Client: The target is a zinc finger DksA/TraR C4-type domain-containing protein from unclassified Acidobacteriota.

Target sequence: MARKIQGIDRERYLVLKGLLEERRREIQEKLRSLRESVPAEAADVRDAEEQSVDDFVREVDIALMQMKSETLARIDEAISRLERGTYGRCQECGEEISEARLTAVPFAPLCRGCQEEAESRIRAERATRAFARLQRELASVTLRAGRE

Starting minibinder: DRRLRRLKRFARRILRRIRQLAKNQGVEDDEFDDILSEADDAIDSFDSDDEDDFFSLFADFIIRLLELIV

Backbone model:
Amino acid sequence: MARKIQGIDRERYLVLKGLLEERRREIQEKLRSLRESVPAEAADVRDAEEQSVDDFVREVDIALMQMKSETLARIDEAISRLERGTYGRCQECGEEISEARLTAVPFAPLCRGCQEEAESRIRAERATRAFARLQRELASVTLRAGRE
Amino acid sequence: DRRLRRLKRFARRILRRIRQLAKNQGVEDDEFDDILSEADDAIDSFDSDDEDDFFSLFADFIIRLLELIV
Repeated sequence: MARKIQGIDRERYLVLKGLLEERRREIQEKLRSLRESVPAEAADVRDAEEQSVDDFVREVDIALMQMKSETLARIDEAISRLERGTYGRCQECGEEISEARLTAVPFAPLCRGCQEEAESRIRAERATRAFARLQRELASVTLRAGRE
Repeated sequence: DRRLRRLKRFARRILRRIRQLAKNQGVEDDEFDDILSEADDAIDSFDSDDEDDFFSLFADFIIRLLELIV
């Protein structure tokens, strides 16, 4: 007689947990790769323009590491929700997330509709922060170019 | 003019570095390359003397590219 683990078939639970853990390992490896690829030759400054490019790329690396860390946090929360029996329910509206969506993105916290709405807000917020950061770096490049 | 040419050169160097970063992170898909091509074309055709317009254009492309690497 098959028994459910908090509303999920035991076989399906094991498959889902395995998928989430494999995805977590993949992201952890990519994050480690980013940390190891941080340029060590920033002290070899040949001109202001090359230094400005290196500075900007360092900021991009930092931003990317933060974004991957956020993905890891979502995966960890998906595993926690699987253990608690709340996996597969949209965190915003409470509706069940479709099987197709969970197959494509096992750590999805939202149904398709809520995800699309949240992505519009998140993109706007990221653009604001990224734009301010980029403007600061580009202003630094402009100042250096003006001194030449 | 000379200042605009410098900004365009800087932007192209950044895009090249981001392409390498994406490759190192295992991102090699048509969507990424399409955005890069769109960015190159937009930078080449940019002719306003308003630097804020250039920064806005470039920042939008950078954000779009980074979202594909995540």

Consultant: All structures and binding effects here are computed estimates, untested by experiment.

Client: After K23R+I69M, does binding go down?

Consultant: No, predicted binding goes up, and this becomes the parent sequence. Binder position 23 has no steady contact either way. Met69, like isoleucine, rests against target Leu64 and hydrogen-bonds through its backbone to Lys68. The binder's third helix gains packing with target Phe56, Phe131 and Gln135 while leaving Ala127. That may explain the gain, but neither replacement can be credited alone.

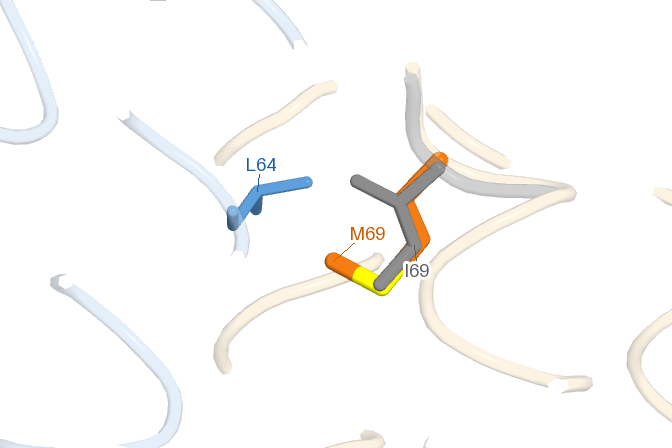
I69M beside target Leu64, with the old side chain gray, the new one orange and the target residue blue. In every panel, a dashed line is a polar contact in that particular model; the text counts only contacts that most of the models share.

Client: Does R17S+E51K+A59K strengthen the binder's hold?

Consultant: No, predicted binding gets far weaker, with no reliable pose. In the parent sequence, Arg17 forms a salt bridge with target Asp54 and lies against Val53 and Val57, a reach serine probably cannot match. A59K also puts a charge beside target Phe131.

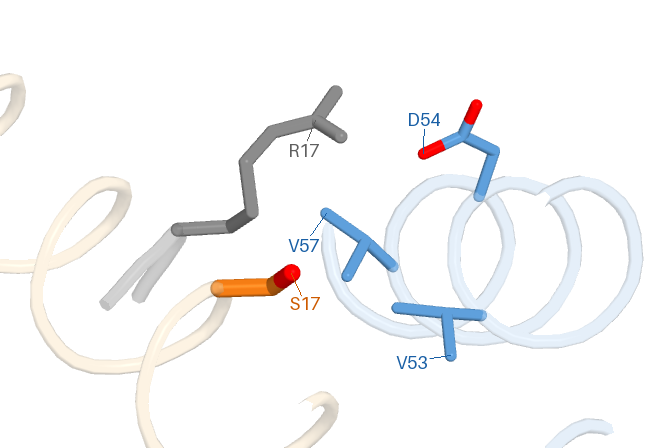
R17S with target Val53, Asp54 and Val57.

Client: Can you tell me whether E51R+I63L damages the interface?

Consultant: No, predicted binding holds, and the parent sequence stays. Binder Arg51 packs against target Thr142, which glutamate only grazed, while position 63 trades target Ala130 and Leu134 for Ala127.

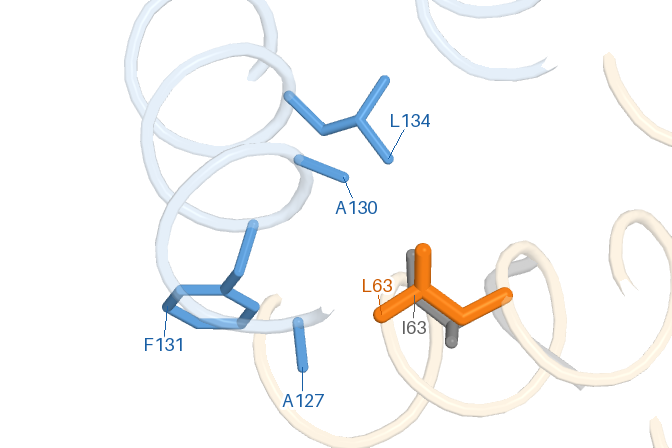
I63L with target Ala127, Ala130 and Leu134.

Client: Could I63E+L66V weaken the interaction?

Consultant: Yes, it is predicted to. Binder Glu63 loses isoleucine's packing with target Ala130 and Leu134, and the shorter Val66 keeps target Leu64 and Met67 but misses Val60. Both plausibly leave hydrophobic surface less covered.

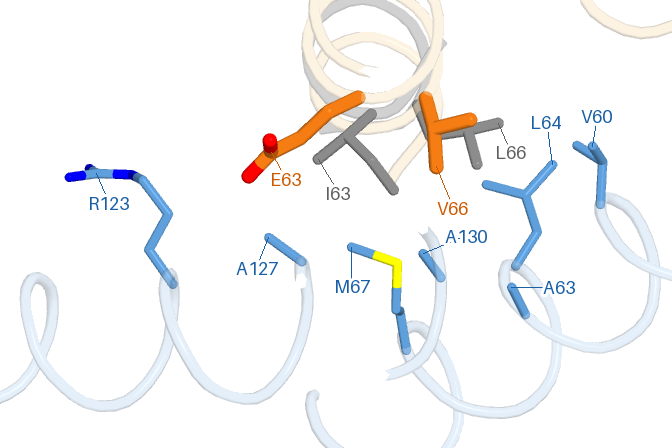
I63E+L66V with target Val60, Leu64, Met67 and Ala130.

Client: Tell me if L7E+R9Q+I14M compromises binding.

Consultant: Yes, severely, in the prediction. The binder's neutral Gln9 loses the salt bridge to target Glu49. Glu7 brings a charge against the target's nonpolar Leu138, and Met14 exchanges target Val53 for Leu134. Any of these could contribute.

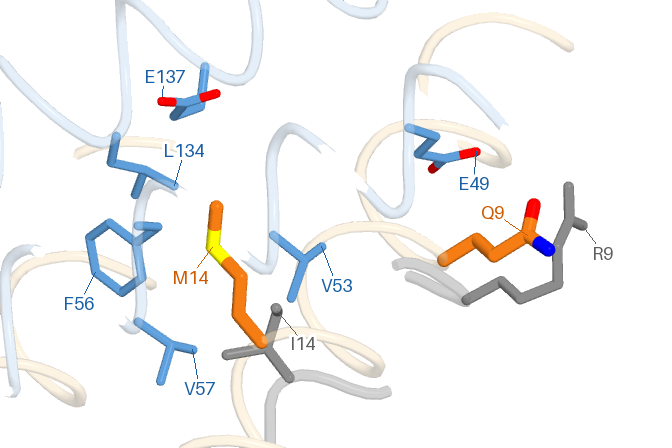
R9Q+I14M with target Glu49, Val53, Phe56 and Leu134.

Client: Is R3F+V70K worth pursuing for binding?

Consultant: No, it is expected to bind far worse, and its placement is uncertain. Binder Val70 sits against target Met67, which may suit lysine poorly. Binder Arg3 only brushes the target, so contacts say little about its role.

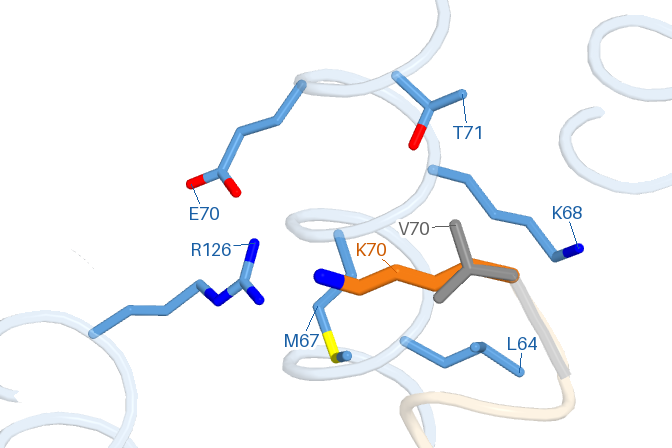
V70K laid onto the parent's pose, near target Leu64, Met67 and Lys68.

Client: With R17E+L66F, does binding drop?

Consultant: Yes, modeled binding drops. Binder Glu17 still touches target Val57 but loses the bridge to Asp54, which it may now repel. Phe66 keeps target Val60 and Leu64, exchanging Met67 for Ala63. I suspect the charge reversal, though this round doesn't isolate it.

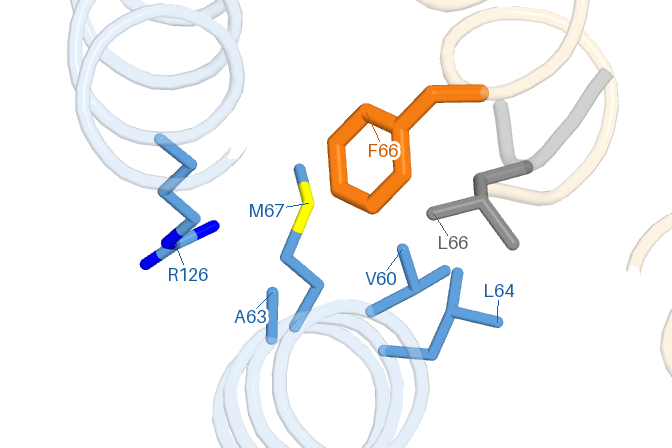
L66F with target Val60, Ala63, Leu64 and Met67.

Client: Does L7F+I63F tighten the binder's grip?

Consultant: No, predicted binding stays roughly where it was, so neither is kept. Binder Phe7 finds no steady partner. Phe63 moves from target Ala130 and Leu134 to Arg123 and Arg126, apparently relocating contact without improving it.

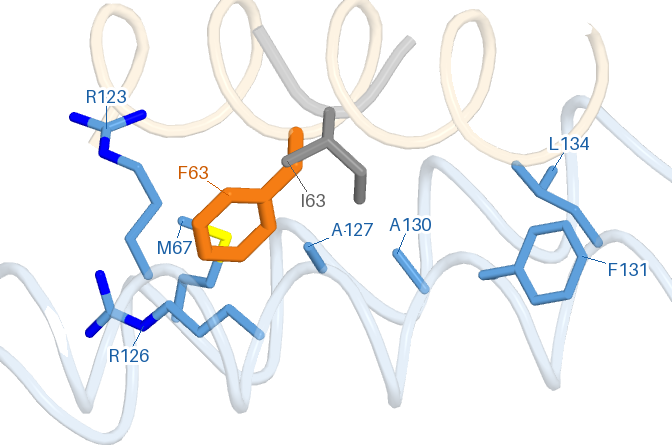
I63F with target Arg123, Arg126, Ala130 and Leu134.

Client: Would L7P+I14V damage the interface?

Consultant: No, binding is expected to hold, leaving the parent sequence unchanged. Binder Val14 loses target Val53 but keeps Phe56, so a smaller branched side chain seems adequate. Pro7 has no steady contact and appears tolerated, although proline usually strains helices.

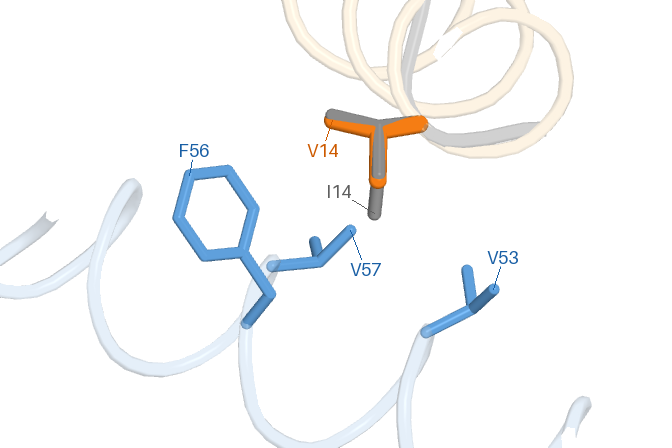
I14V with target Val53, Phe56 and Val57.

Client: Could R9H+E51P+M69P loosen the interaction?

Consultant: Yes, the predicted loss is large, and no dependable complex emerges. Binder His9, mostly uncharged, is unlikely to preserve the bridge to target Glu49. Two prolines may also distort the third helix, where Met69's backbone bonds to target Lys68.

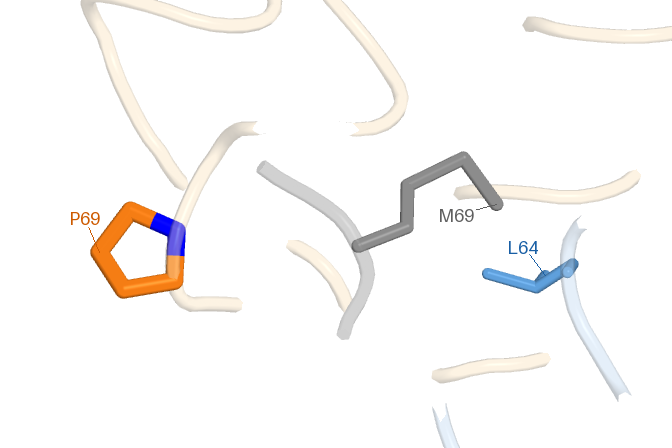
M69P laid onto the parent's pose, beside target Leu64.

Client: Tell me whether E51R+F55E+A59L compromises binding.

Consultant: It doesn't; predicted binding strengthens, and this becomes the parent sequence. Binder Arg51 packs against target Thr142. Glu55 keeps phenylalanine's contacts with target Leu138 and Ala139 and adds a hydrogen bond to Thr142, whose hydroxyl suits a carboxylate. Position 59 shifts from target Phe131 to Gln135, which position 55 vacates. E51R brought no gain alongside I63L, hinting that the other replacements matter, but their shares are unknown.

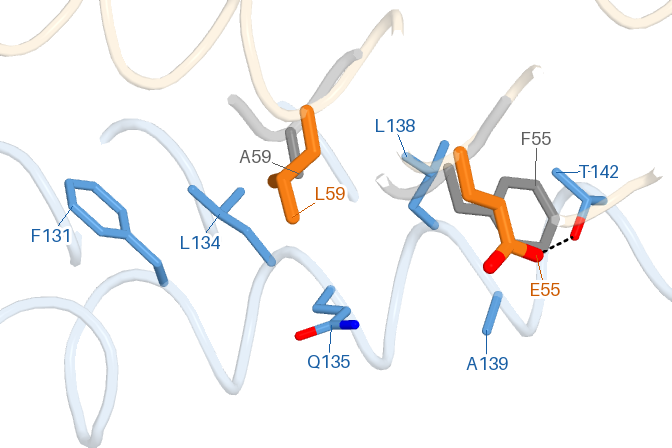
F55E+A59L with target Phe131, Gln135, Leu138, Ala139 and Thr142.

Client: Is R3Q+L7S+L66Y worth taking further?

Consultant: No, it is predicted to bind far worse, without a trustworthy pose. In the new parent sequence, Arg3 meets target Ala145 and Gly146, Leu7 meets target Thr142 and Ala145, and Leu66 sits among target Leu64, Met67 and Phe131. Serine may be too small for its site, and tyrosine too bulky.

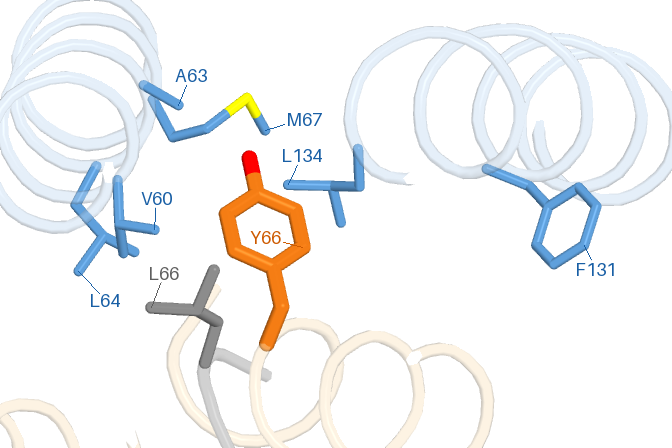
L66Y with target Leu64, Met67 and Phe131.

Client: After R3M+I14W, does binding fall?

Consultant: Yes, computed binding falls sharply, and the binder has no clear placement. Its Ile14 fits against target Val53 and Phe56, where tryptophan may crowd the helices apart. Losing binder Arg3 could also contribute.

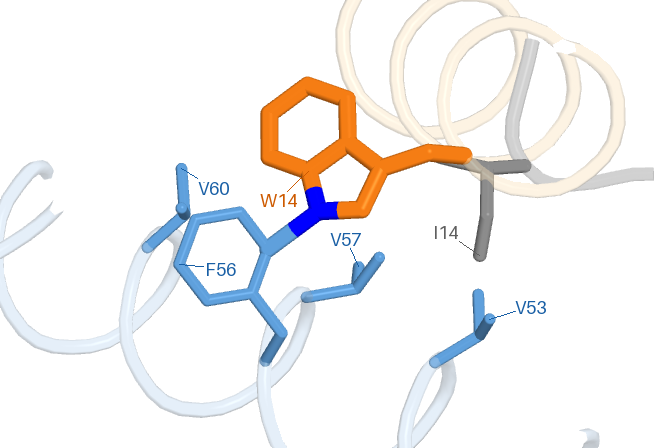
I14W with target Val53, Phe56, Val57 and Val60.

Client: Does R13H+Q25H+R51Q strengthen binding?

Consultant: No, modeled binding gets much weaker. Binder Arg13's salt bridges to target Glu49 and Glu50 give way to a hydrogen bond with Glu50. His25 bonds to target Asp61 and Lys68 but loses the Lys30 backbone, and Gln51 only skims target Thr142. Lost charge pairing is a plausible cause.

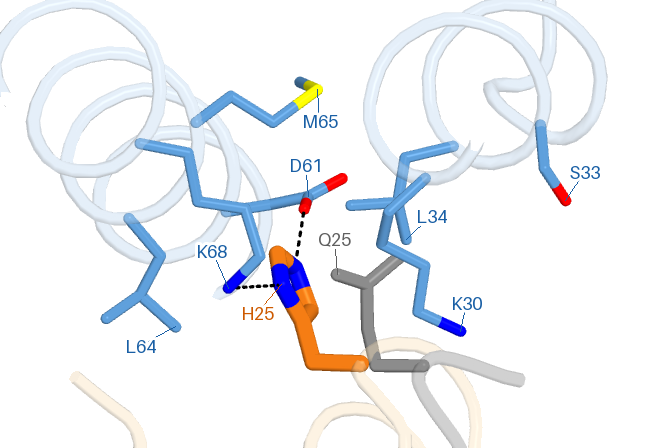
Q25H with target Lys30, Leu34, Asp61 and Lys68.

Client: Can you say whether R13W+F58L+L66E harms the interface?

Consultant: Yes, predicted binding suffers badly, with no convincing pose. The binder gives up Arg13's charge and the Phe58 ring that meets target Phe56 and Leu138. Its Glu66 would face a hydrophobic patch, where burying a charge is probably costly.

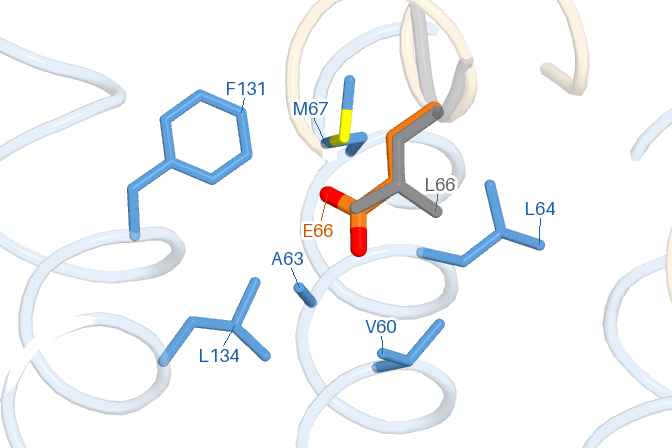
L66E laid onto the parent's pose, among target Leu64, Met67 and Phe131.

Client: Could Q25F+E55N weaken the interaction?

Consultant: Yes, greatly, according to the prediction, which leaves the pose unresolved. Phenylalanine cannot make binder Gln25's hydrogen bonds to target Lys68 and the Lys30 backbone. The shorter Asn55 may also fail to reach target Thr142.

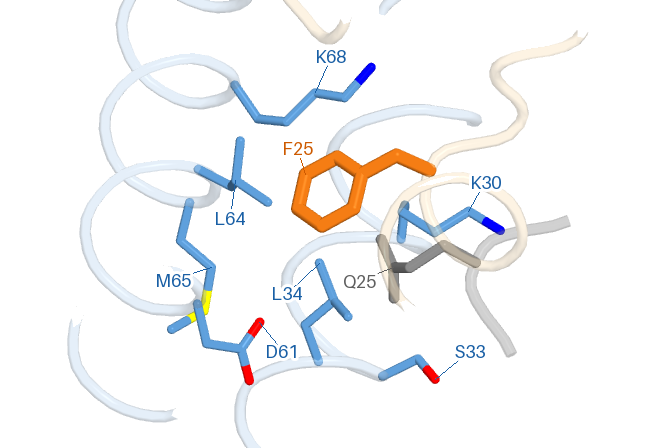
Q25F with target Lys30, Leu34 and Lys68.

Client: Tell me if F58Y+I62F impairs binding.

Consultant: Yes, modeled binding is heavily impaired. Binder Tyr58 leaves target Phe56 and Leu138 for Leu134, while Phe62 meets target Phe56 and Val60 from a formerly marginal position. Farther away, binder Leu7 loses its packing, suggesting that the added bulk shifts the binder.

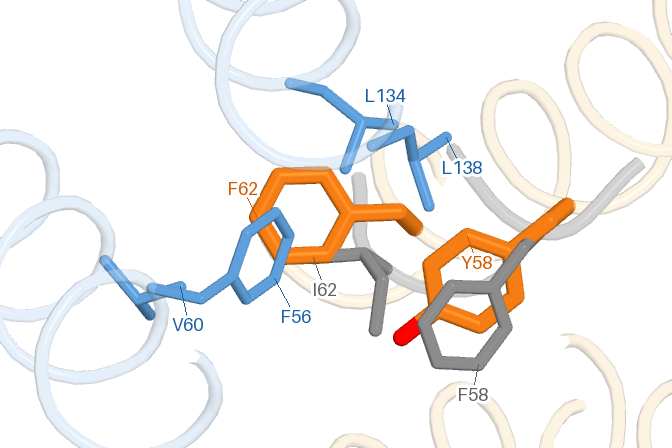
F58Y+I62F with target Phe56, Val60, Leu134 and Leu138.

Client: Is R13K+I18D+F54V worth pursuing?

Consultant: No, it is expected to bind far worse, and no pose is reliable. Binder Lys13 keeps its charge but may not bridge both target Glu49 and Glu50, and Val54 may miss target Thr142. Binder Ile18 hardly reaches target Val60, so aspartate there might instead upset the binder's own fold.

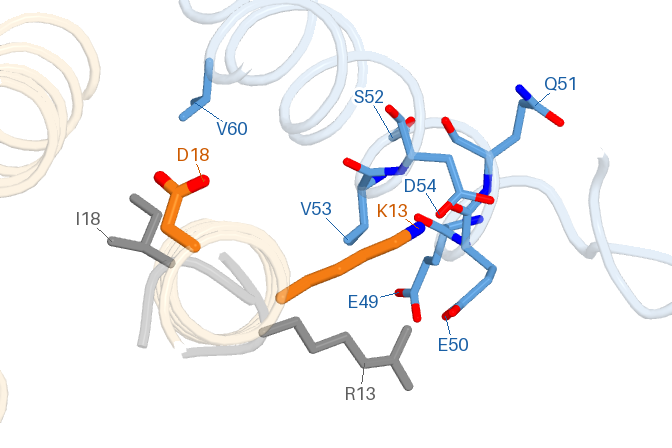
R13K+I18D laid onto the parent's pose, near target Glu49, Glu50 and Val60.

Client: Which design comes out best?

Consultant: The one carrying K23R+E51R+F55E+A59L+I69M. It is predicted to bind far better than the start, with a confidently modeled interface.

Final sequence: DRRLRRLKRFARRILRRIRQLARNQGVEDDEFDDILSEADDAIDSFDSDDRDDFESLFLDFIIRLLELMV

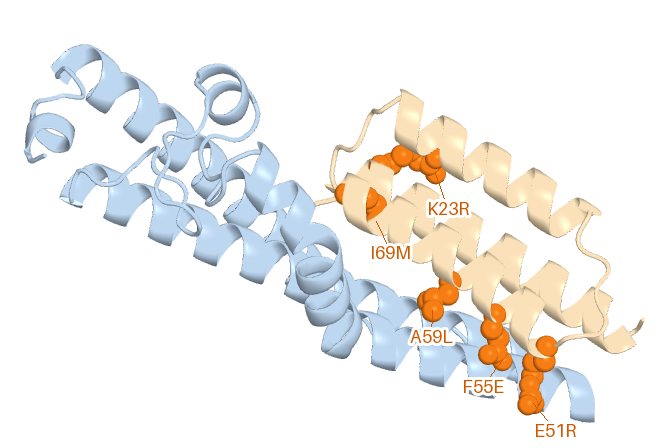
The final complex, with the target pale blue, the binder pale orange and side chains that differ from the start as orange spheres.

Client: What does this target want from a binder?

Consultant: The predictions favor a hydrophobic center bordered by well-matched polar groups, though every round combines replacements, so individual preferences are inferred. On the binder's first helix, they favor Arg9, Arg13 and Arg17 facing target Glu49, Glu50 and Asp54. Binder Phe10 and a modest branched side chain at 14 cover target Val53 and Phe56, while Gln25 hydrogen-bonds to target Lys30 and Lys68.

On the third helix, they favor Phe58 against target Phe56 and Leu138, and nonpolar residues at 63, 66, 69 and 70 over target Leu64, Met67 and Phe131, with leucine at 66. Binder Arg51, Glu55 and Leu59 are favored together along the target stretch from Gln135 to Thr142.

Binder positions 7 and 63 tolerate some nonpolar alternatives, at least in the earlier parent sequence. The predictions disfavor designs that remove the salt-bridging arginines, put charge on the hydrophobic patch, add aromatic bulk at 14, 25, 62 or 66, or place prolines in the third helix.